Substitutions in a nanobody against a Leptotrichiaceae heavy metal transporter

The target is a heavy metal transporter from Leptotrichiaceae, or possibly one domain of it, with the sequence: MKKIVGIEGMSCSHCAKKVEDAFYELPETENVKVNLDDKNAEIEFSSDIDDKIISDLIKSAGYTVTCIKNA

The starting nanobody, numbered sequentially rather than by an antibody scheme, is: QVQLQESGGGLVQAGDSLRLSCAASGRNFSELAMGWFRQAPGKEREFVAASGLITRYADSVKGRFTISRNNAKNTVYLQMNSLKPEDTAVYYCVALVRLYGPGGGTYGKEDYWGQGTQVTVSS

Backbone model:
Amino acid sequence: MKKIVGIEGMSCSHCAKKVEDAFYELPETENVKVNLDDKNAEIEFSSDIDDKIISDLIKSAGYTVTCIKNA
Amino acid sequence: QVQLQESGGGLVQAGDSLRLSCAASGRNFSELAMGWFRQAPGKEREFVAASGLITRYADSVKGRFTISRNNAKNTVYLQMNSLKPEDTAVYYCVALVRLYGPGGGTYGKEDYWGQGTQVTVSS
Repeated sequence: MKKIVGIEGMSCSHCAKKVEDAFYELPETENVKVNLDDKNAEIEFSSDIDDKIISDLIKSAGYTVTCIKNA
Repeated sequence: QVQLQESGGGLVQAGDSLRLSCAASGRNFSELAMGWFRQAPGKEREFVAASGLITRYADSVKGRFTISRNNAKNTVYLQMNSLKPEDTAVYYCVALVRLYGPGGGTYGKEDYWGQGTQVTVSS
């Protein structure tokens, strides 16, 4: 299952690493790709995960979720 | 490698409390995301709680279970209050270890699991 998460506040490769680290704290996360230019991340999950969990996770990492789309 | 040992399971009556402990050995426990899963007979293993950047609970245990950790003792805890017969299961501790690539970016994770501790709640 793939989701595309819009993320505001990522300015550099350091920010990308923090977002990657955050997503890999979830047992459901199989793969993460952060796209700095597109201001989003693409995540593959092993099972469905509540979008609120994603929003809370990214807020705790220091960034803002702008949208979550199922791909 | 990380090794996990659960303890604190047992037989209790509905409404009772139990506290599970999971002692981790190996390395770098302040960097681990840790949590609990459970498996009831004839059912698939299900998520219970996790402690890390955020704290998560399964809907079925919210308000009754609390996850906490003591990094100095390399231990994560699950406080289980108001236990119900439906909570009967083997409870497994899990630790997630990030895998880093040559540039330092995170490309994956490995899951480490304990052997499990039985919790039985009689009505």

All structures and binding outcomes here are computed predictions, and none has been measured experimentally.

The first step, Gly108→Asp in the binder's CDR3, is predicted to be advantageous. The glycine only grazes target Tyr24, and the aspartate has no lasting partner. Nearby, binder Arg98 gains a salt bridge to target Glu20 while giving up its bridge to Glu25 and its packing against Asp21, and binder Thr106 loses a hydrogen bond to Asp21. The benefit may come from this rearrangement, since the new side chain does not account for it directly. Asp108 is carried forward.

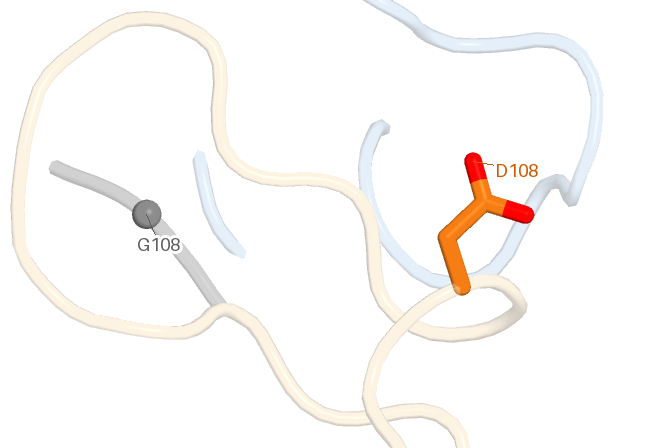
Gly108→Asp, with the old binder overlaid on the new pose and no target residue near enough to draw; close-ups show old side chains in gray, new ones in orange and target residues in blue. Only one of the repeated predictions is pictured each time, with dashes for its possible hydrogen bonds; a bond that most other predictions lack is treated as absent in the text.

With Glu31→Phe/Lys109→Arg, in CDR1 and CDR3, computed binding goes up. Neither residue at position 31 holds on to the target. Lys109 has no persistent contact in the preceding design, whereas arginine lies against target Tyr24 and hydrogen-bonds to the backbone of Tyr24, Leu26, Pro27 and Thr29. A guanidinium group offers hydrogen bonds in several directions, which suits the exposed carbonyls where a helix ends. Binder Leu32 also settles against target Asp21, Tyr24 and Glu25, although Leu53 loses a backbone hydrogen bond to target Ser60. The arginine is the likelier contributor, but the substitutions are not tested apart, and both are kept.

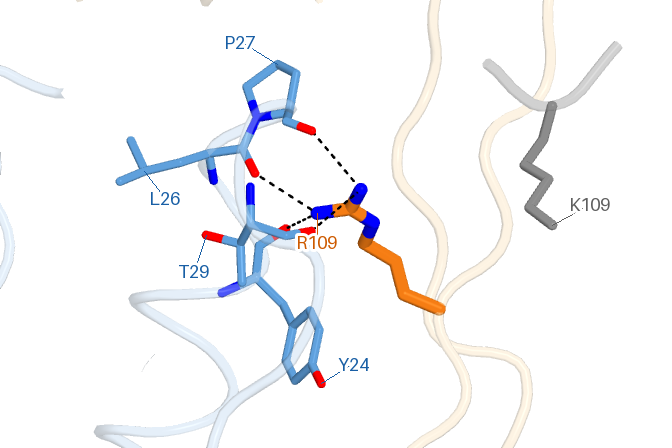
Lys109→Arg beside target Tyr24, Leu26, Pro27 and Thr29, with the old binder overlaid on the new pose.

Gly52→Ala/Leu53→Met/Arg109→Lys ranks far lower than the best design so far. No reliable placement on the target emerges, so only the old contacts can be read. In CDR2, Gly52 sits just within reach of target Glu25, and Leu53 rests on Ala22, Glu25, Leu57, Ser60 and Ala61. An added methyl group or a longer side chain could upset this fit, while lysine may not sustain the hydrogen bonds of Arg109. All three are discarded.

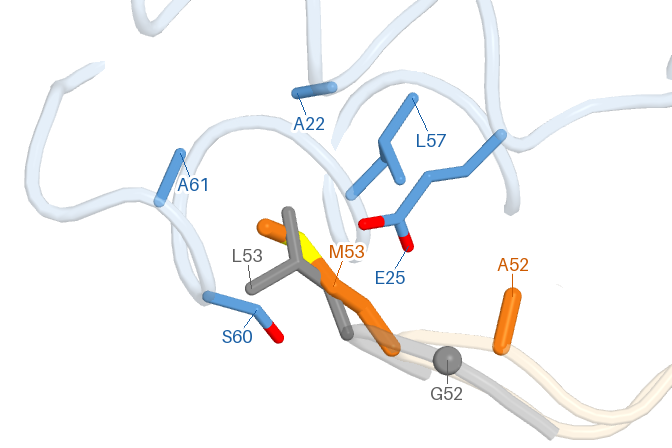
Leu53→Met and Gly52→Ala with target Ala22, Glu25, Leu57, Ser60 and Ala61.

The CDR3 pair Gly105→Tyr/Asp108→Gly is predicted to be tolerated, ranking about level. Neither old residue engages the target. The tyrosine merely brushes target Lys17, and the restored glycine does the same to Tyr24. Asp108 therefore seems dispensable in this setting, but the best design so far stays unchanged.

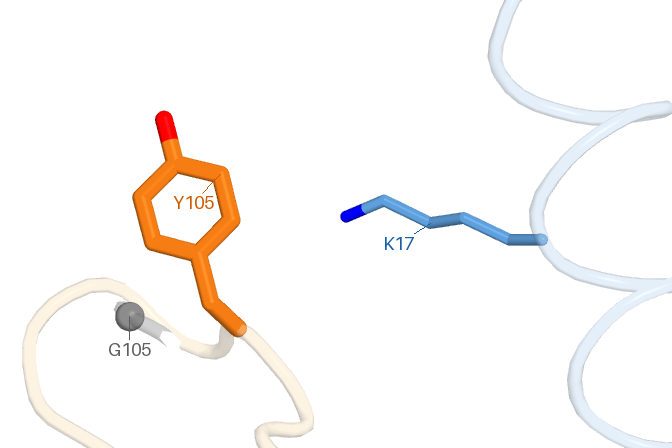
Gly105→Tyr near target Lys17, with the old binder overlaid on the new pose.

The modelled interface improves with Tyr100→Glu/Gly105→Met/Asp108→Gly, all in CDR3. Tyr100 has no settled partner, but glutamate forms a salt bridge with target Lys17, a positive charge on an otherwise acidic stretch of helix. Met105 finds no regular contact, and Gly108 again skims Tyr24. Because the previous step also restores Gly108 without a gain, the salt bridge is the most plausible cause, though an indirect effect of methionine cannot be excluded. All three substitutions are carried forward.

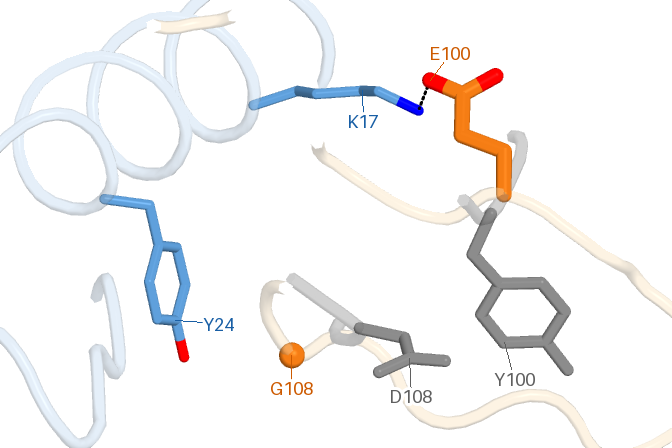
Tyr100→Glu and Asp108→Gly with target Lys17 and Tyr24.

Leu32→Lys/Arg56→Ile/Leu96→Phe, with a substitution in each CDR, is predicted to be severely damaging. The binder is left without a credible docking position. Beforehand, Leu32 covers target Asp21, Tyr24 and Glu25, and Leu96 meets Glu25 and Pro27. Arg56 lies along target Leu26 and Ile53 and pairs with Glu28. Isoleucine cannot form that ion pair, and the other replacements alter the charge or bulk of packed side chains, so any of them could be responsible. None is retained.

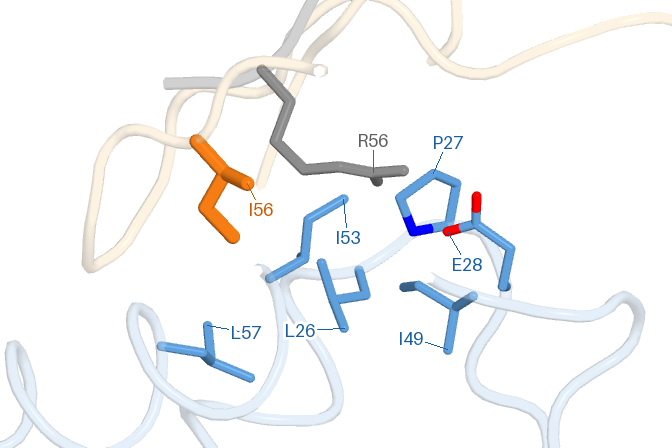
Arg56→Ile with target Leu26, Pro27, Glu28, Ile49, Ile53 and Leu57.

Computed binding goes down with Met105→Tyr/Thr106→Ser/Tyr107→Arg. None of the old CDR3 residues contacts the target consistently, and of the new ones only Ser106 does, touching Glu20 and hydrogen-bonding to it. The contacts do not explain the decline, and the set is dropped despite its added hydrogen bond.

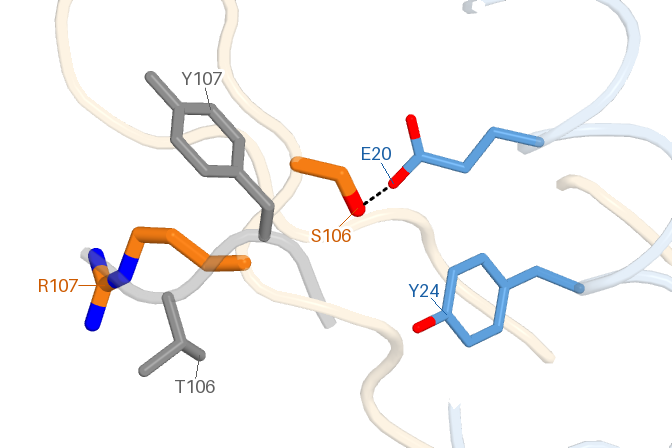
Thr106→Ser and Tyr107→Arg with target Glu20 and Tyr24, the old binder overlaid on the new pose.

On its own, Arg98→Tyr ranks much lower. This CDR3 arginine forms salt bridges with target Glu20 and Asp21 and leans on Tyr24, while tyrosine keeps none of these contacts. A long, positively charged side chain appears well matched to the neighboring carboxylates, and a neutral ring is a poor stand-in. Arg98 stays.

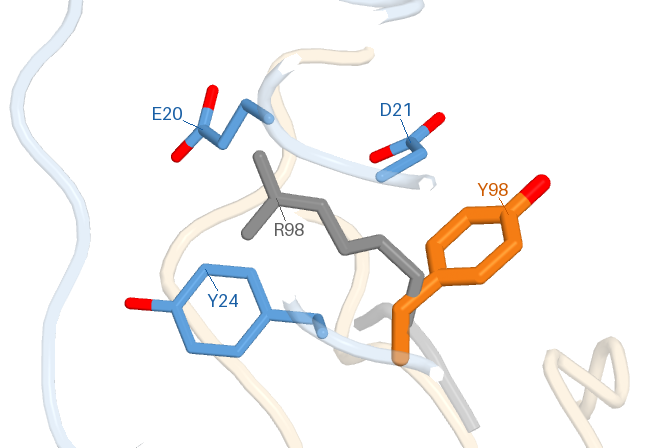
Arg98→Tyr with target Glu20, Asp21 and Tyr24.

The modelled interface deteriorates sharply with Ile54→Asn in CDR2. Isoleucine packs against target Asp56 and Leu57, and its backbone hydrogen-bonds to Glu25. Asparagine preserves that bond and adds one to Ser60, but the packing disappears, and binder Leu53 also comes away from Ala22, Glu25 and Leu57. New contacts from binder Thr106 to target Glu20 and Tyr24 do not compensate. Nonpolar bulk at position 54 seems to help seat its neighbor too, and the isoleucine is kept.

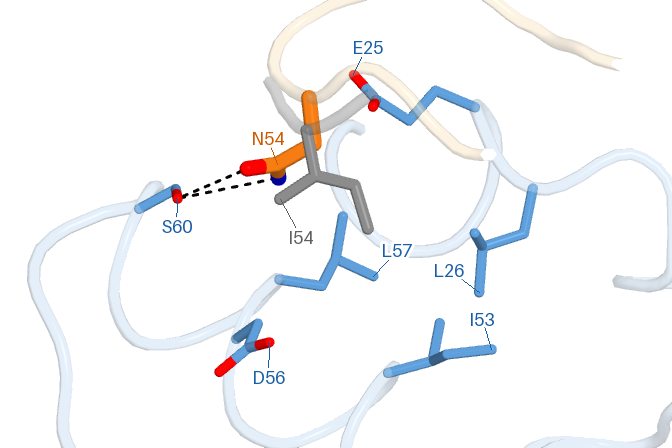
Ile54→Asn with target Glu25, Leu26, Ile53, Asp56, Leu57 and Ser60.

For Leu96→Arg/Glu100→Asp/Tyr107→Met in CDR3, computed binding falls a long way. Arg96 trades the leucine's packing on target Glu25 and Pro27 for contact with Tyr24 and hydrogen bonds to the backbone of Tyr24 and Leu26. Asp100, a methylene shorter than glutamate, loses the bridge to Lys17, and position 107 remains unengaged. Binder Arg109 now pairs with target Glu20 in place of Arg98, and binder Leu32 leaves Tyr24 and Glu25. The new arginine may be competing for the backbone that Arg109 occupies in the best design so far. The set is not adopted.

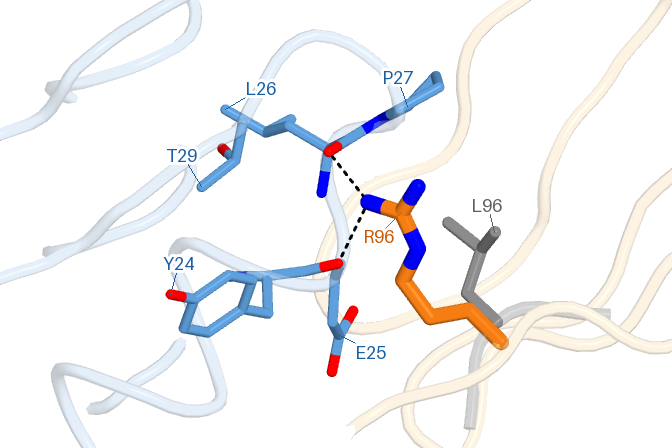
Leu96→Arg with target Tyr24, Glu25, Leu26, Pro27 and Thr29.

Arg98→Met/Tyr107→Phe is predicted to be highly damaging. Methionine is long and flexible but uncharged, and it makes only glancing contact with target Lys17 and Asp21 in place of the arginine's salt bridges and packing. Neither ring at position 107 engages the target, while binder Thr106 picks up a hydrogen bond to Lys17 and contact with Glu20. Together with the tyrosine result at position 98, this points to the missing arginine as the main cost. The pair is set aside.

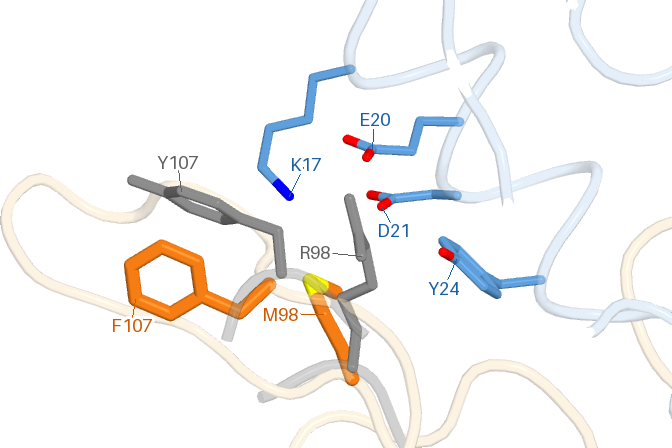
Arg98→Met and Tyr107→Phe with target Lys17, Glu20, Asp21 and Tyr24.

The CDR2 pair Leu53→Arg/Ile54→Gly ranks far below the best design so far. Arg53 gains a salt bridge to target Glu25 and keeps most of the leucine's contacts, but not the one with Leu57. Gly54 loses both the packing and the backbone hydrogen bond of isoleucine, and binder Arg98 detaches from target Glu20 and Tyr24. An extra ion pair apparently cannot make up for uncovering target Leu57, and neither substitution is kept.

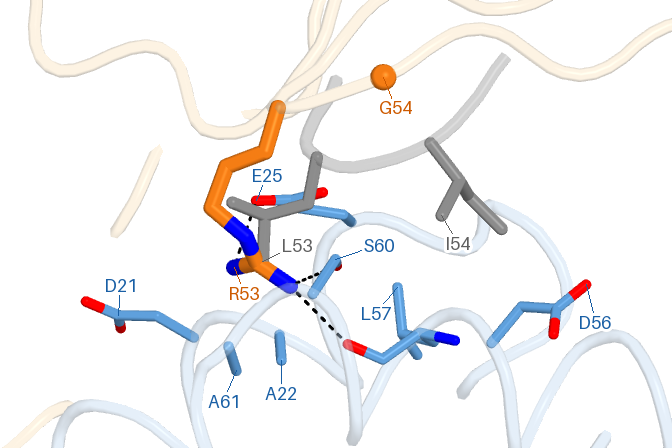
Leu53→Arg and Ile54→Gly with target Asp21, Ala22, Glu25, Asp56, Leu57, Ser60 and Ala61.

With Ala33→Ser/Ile54→Gly/Glu100→Lys, computed binding drops steeply. In CDR1, serine keeps the alanine's contact with target Glu25 and adds a hydrogen bond to its backbone. However, Gly54 again has no hold on the target, and binder Leu53 slips off Ala22 and Leu57, much as it does beside Asn54. Lys100 carries the same charge as target Lys17, and that bridge is lost. These losses could mask any benefit from serine, and the whole set is discarded.

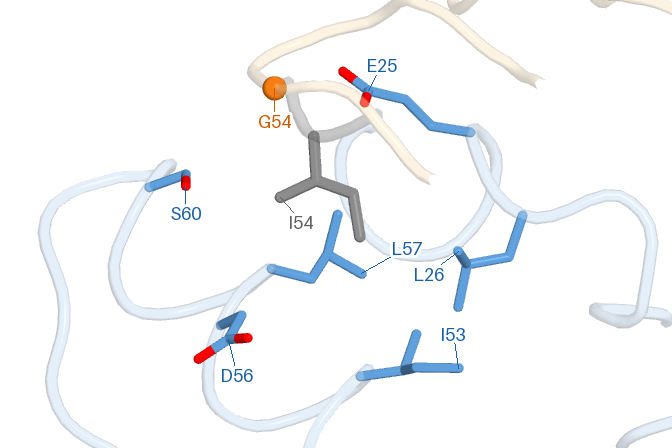
Ile54→Gly with target Glu25, Leu26, Ile53, Asp56, Leu57 and Ser60.

Under Ser30→Arg/Leu53→Phe/Ile54→Tyr, the modelled interface deteriorates greatly. In CDR1, Arg30 reaches target Asp21 for a salt bridge that serine lacks, but also comes close to the like charge of Lys17. Phe53 contacts Glu25, Ser60 and Ala61 while giving up Ala22 and Leu57, and binder Leu32 loses Glu25. Tyr54 retains the isoleucine's partners. Repulsion and a poorer fit of the rings are both possible causes, and the substitutions go no further.

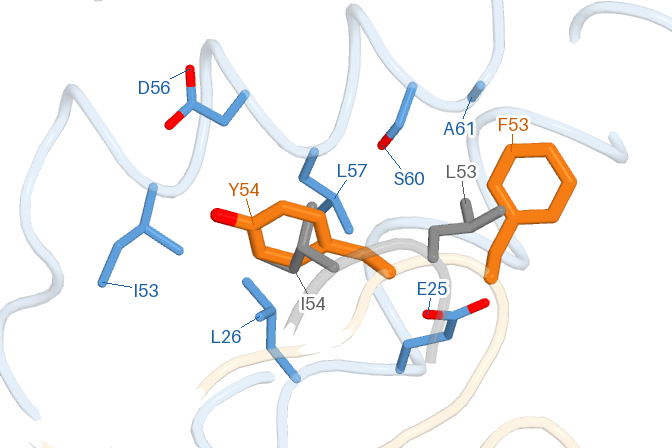
Leu53→Phe and Ile54→Tyr with target Glu25, Leu26, Ile53, Asp56, Leu57, Ser60 and Ala61.

The single substitution Ile54→Asp is predicted to be very damaging. No dependable arrangement of the complex is found. A carboxylate here would face target Asp56 and the nonpolar Leu57, probably adding repulsion to the loss of packing already seen with asparagine. Ile54 remains.

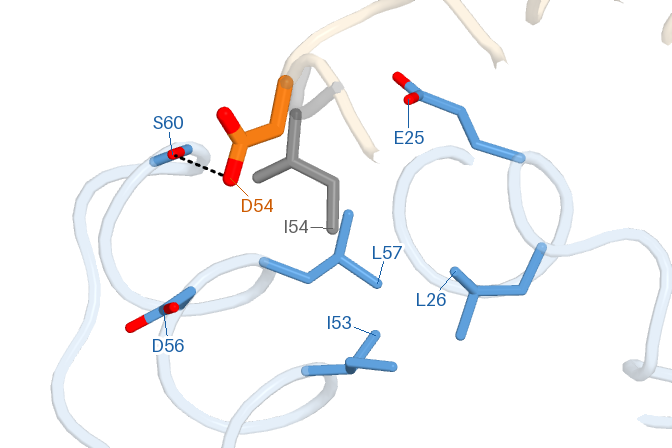
Ile54→Asp with target Glu25, Leu26, Ile53, Asp56, Leu57 and Ser60.

Leu53→Lys/Ile54→Val/Arg98→Lys ranks much lower. Lys53 stays with target Glu25 but abandons Ala22, Leu57 and Ala61. Val54 still touches Leu57, yet loses Asp56 and the backbone hydrogen bond to Glu25. Lys98 pairs with Asp21 but not Glu20, sits near the positive Lys17, and leaves Tyr24, which binder Thr106 now touches. Each replacement does only part of its predecessor's job, so the cost may be shared, and none is carried forward.

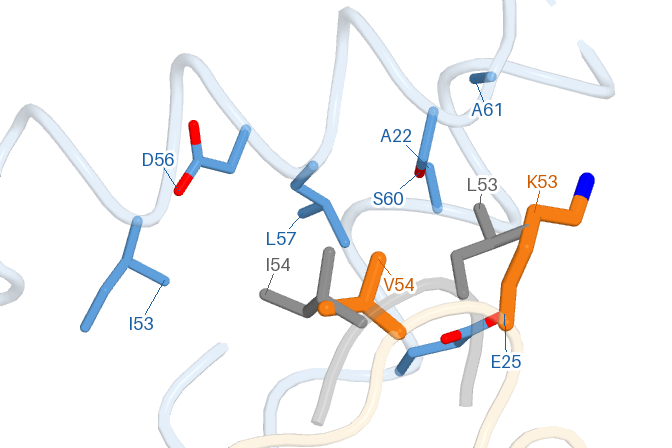
Leu53→Lys and Ile54→Val with target Ala22, Glu25, Ile53, Asp56, Leu57, Ser60 and Ala61.

Computed binding goes down heavily with Ile54→Val/Gly108→Phe. Valine contacts target Asp56 and Leu57 as isoleucine does, but again lacks the backbone hydrogen bond to Glu25. Phe108 finds no partner where glycine lightly touches Tyr24. These modest contact changes do not fully explain so large a drop; the shorter side chain may seat CDR2 less well, or the ring may disturb CDR3. The pair is rejected.

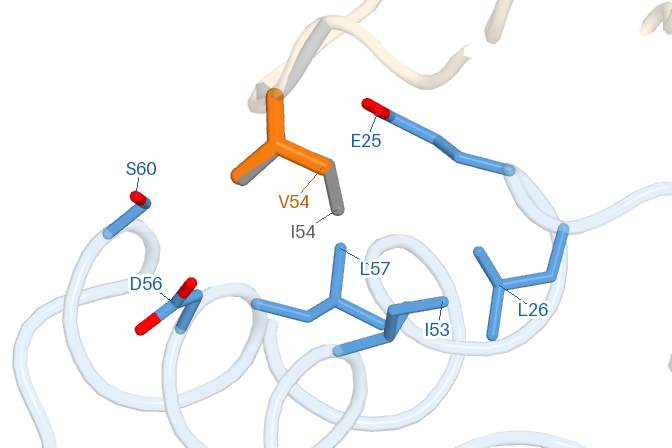
Ile54→Val with target Glu25, Leu26, Ile53, Asp56, Leu57 and Ser60.

Arg56→Val in CDR2 ranks far lower by itself. As with the set containing Ile56, the binder cannot be placed with confidence. Arginine supplies both a hydrocarbon stem against target Leu26 and Ile53 and a charged tip for Glu28, and a short branched side chain probably lacks the reach as well as the charge. Arg56 is retained.

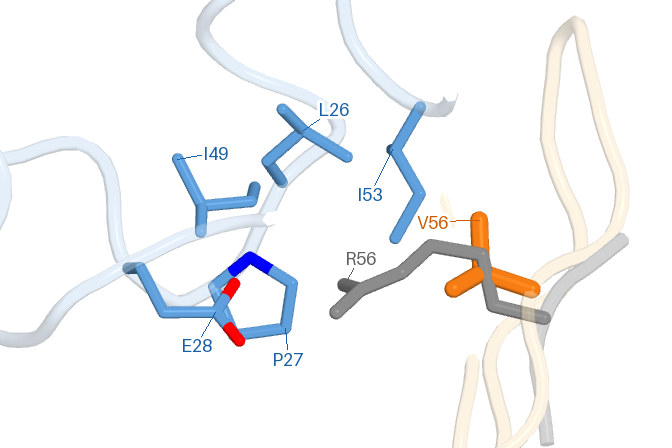
Arg56→Val with target Leu26, Pro27, Glu28, Ile49 and Ile53.

The best design overall is the one from the fifth step. It differs from the start by Glu31→Phe/Tyr100→Glu/Gly105→Met/Lys109→Arg, with position 108 back at glycine. It ranks far higher than the starting nanobody, although its predicted interface is only moderately certain.

Its sequence is: QVQLQESGGGLVQAGDSLRLSCAASGRNFSFLAMGWFRQAPGKEREFVAASGLITRYADSVKGRFTISRNNAKNTVYLQMNSLKPEDTAVYYCVALVRLEGPGGMTYGREDYWGQGTQVTVSS

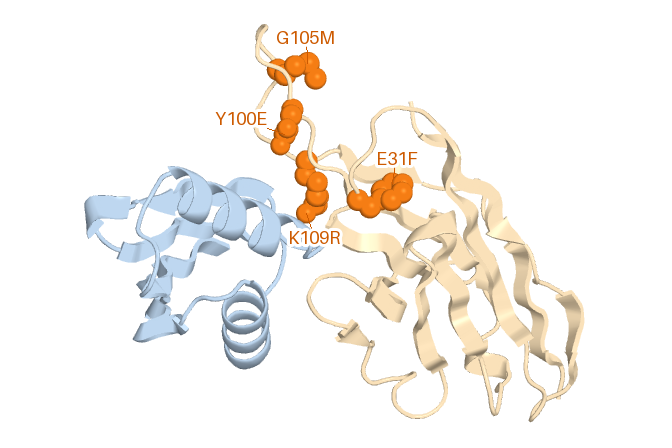
The final complex, with the target in pale blue, the binder in pale orange and side chains that differ from the start as orange spheres.

Against this target, the predictions favor a nonpolar center flanked by well-placed charges. Binder Leu53 and Ile54 cover the patch around target Leu57, with their backbone hydrogen-bonded to Glu25. Leu32, Ala33, Leu96 and the framework residue Phe37 extend the packing over target Asp21, Tyr24, Glu25 and Pro27. Around them, the models favor arginine at binder position 56 for target Glu28, at 98 for Glu20 and Asp21, and at 109 for the backbone from Tyr24 to Thr29, along with glutamate at 100 for Lys17. Single substitutions support Ile54, Arg56 and Arg98 most directly, while the other preferences rest on combined changes or on contacts alone.

The predictions argue against polar or smaller residues at position 54 and against replacing the arginines at 56 and 98. More tentatively, they disfavor changing the leucines at 53 and 96 or bringing positive charge near target Lys17. A new hydrogen bond or salt bridge is not expected to help if it comes at the expense of the central packing.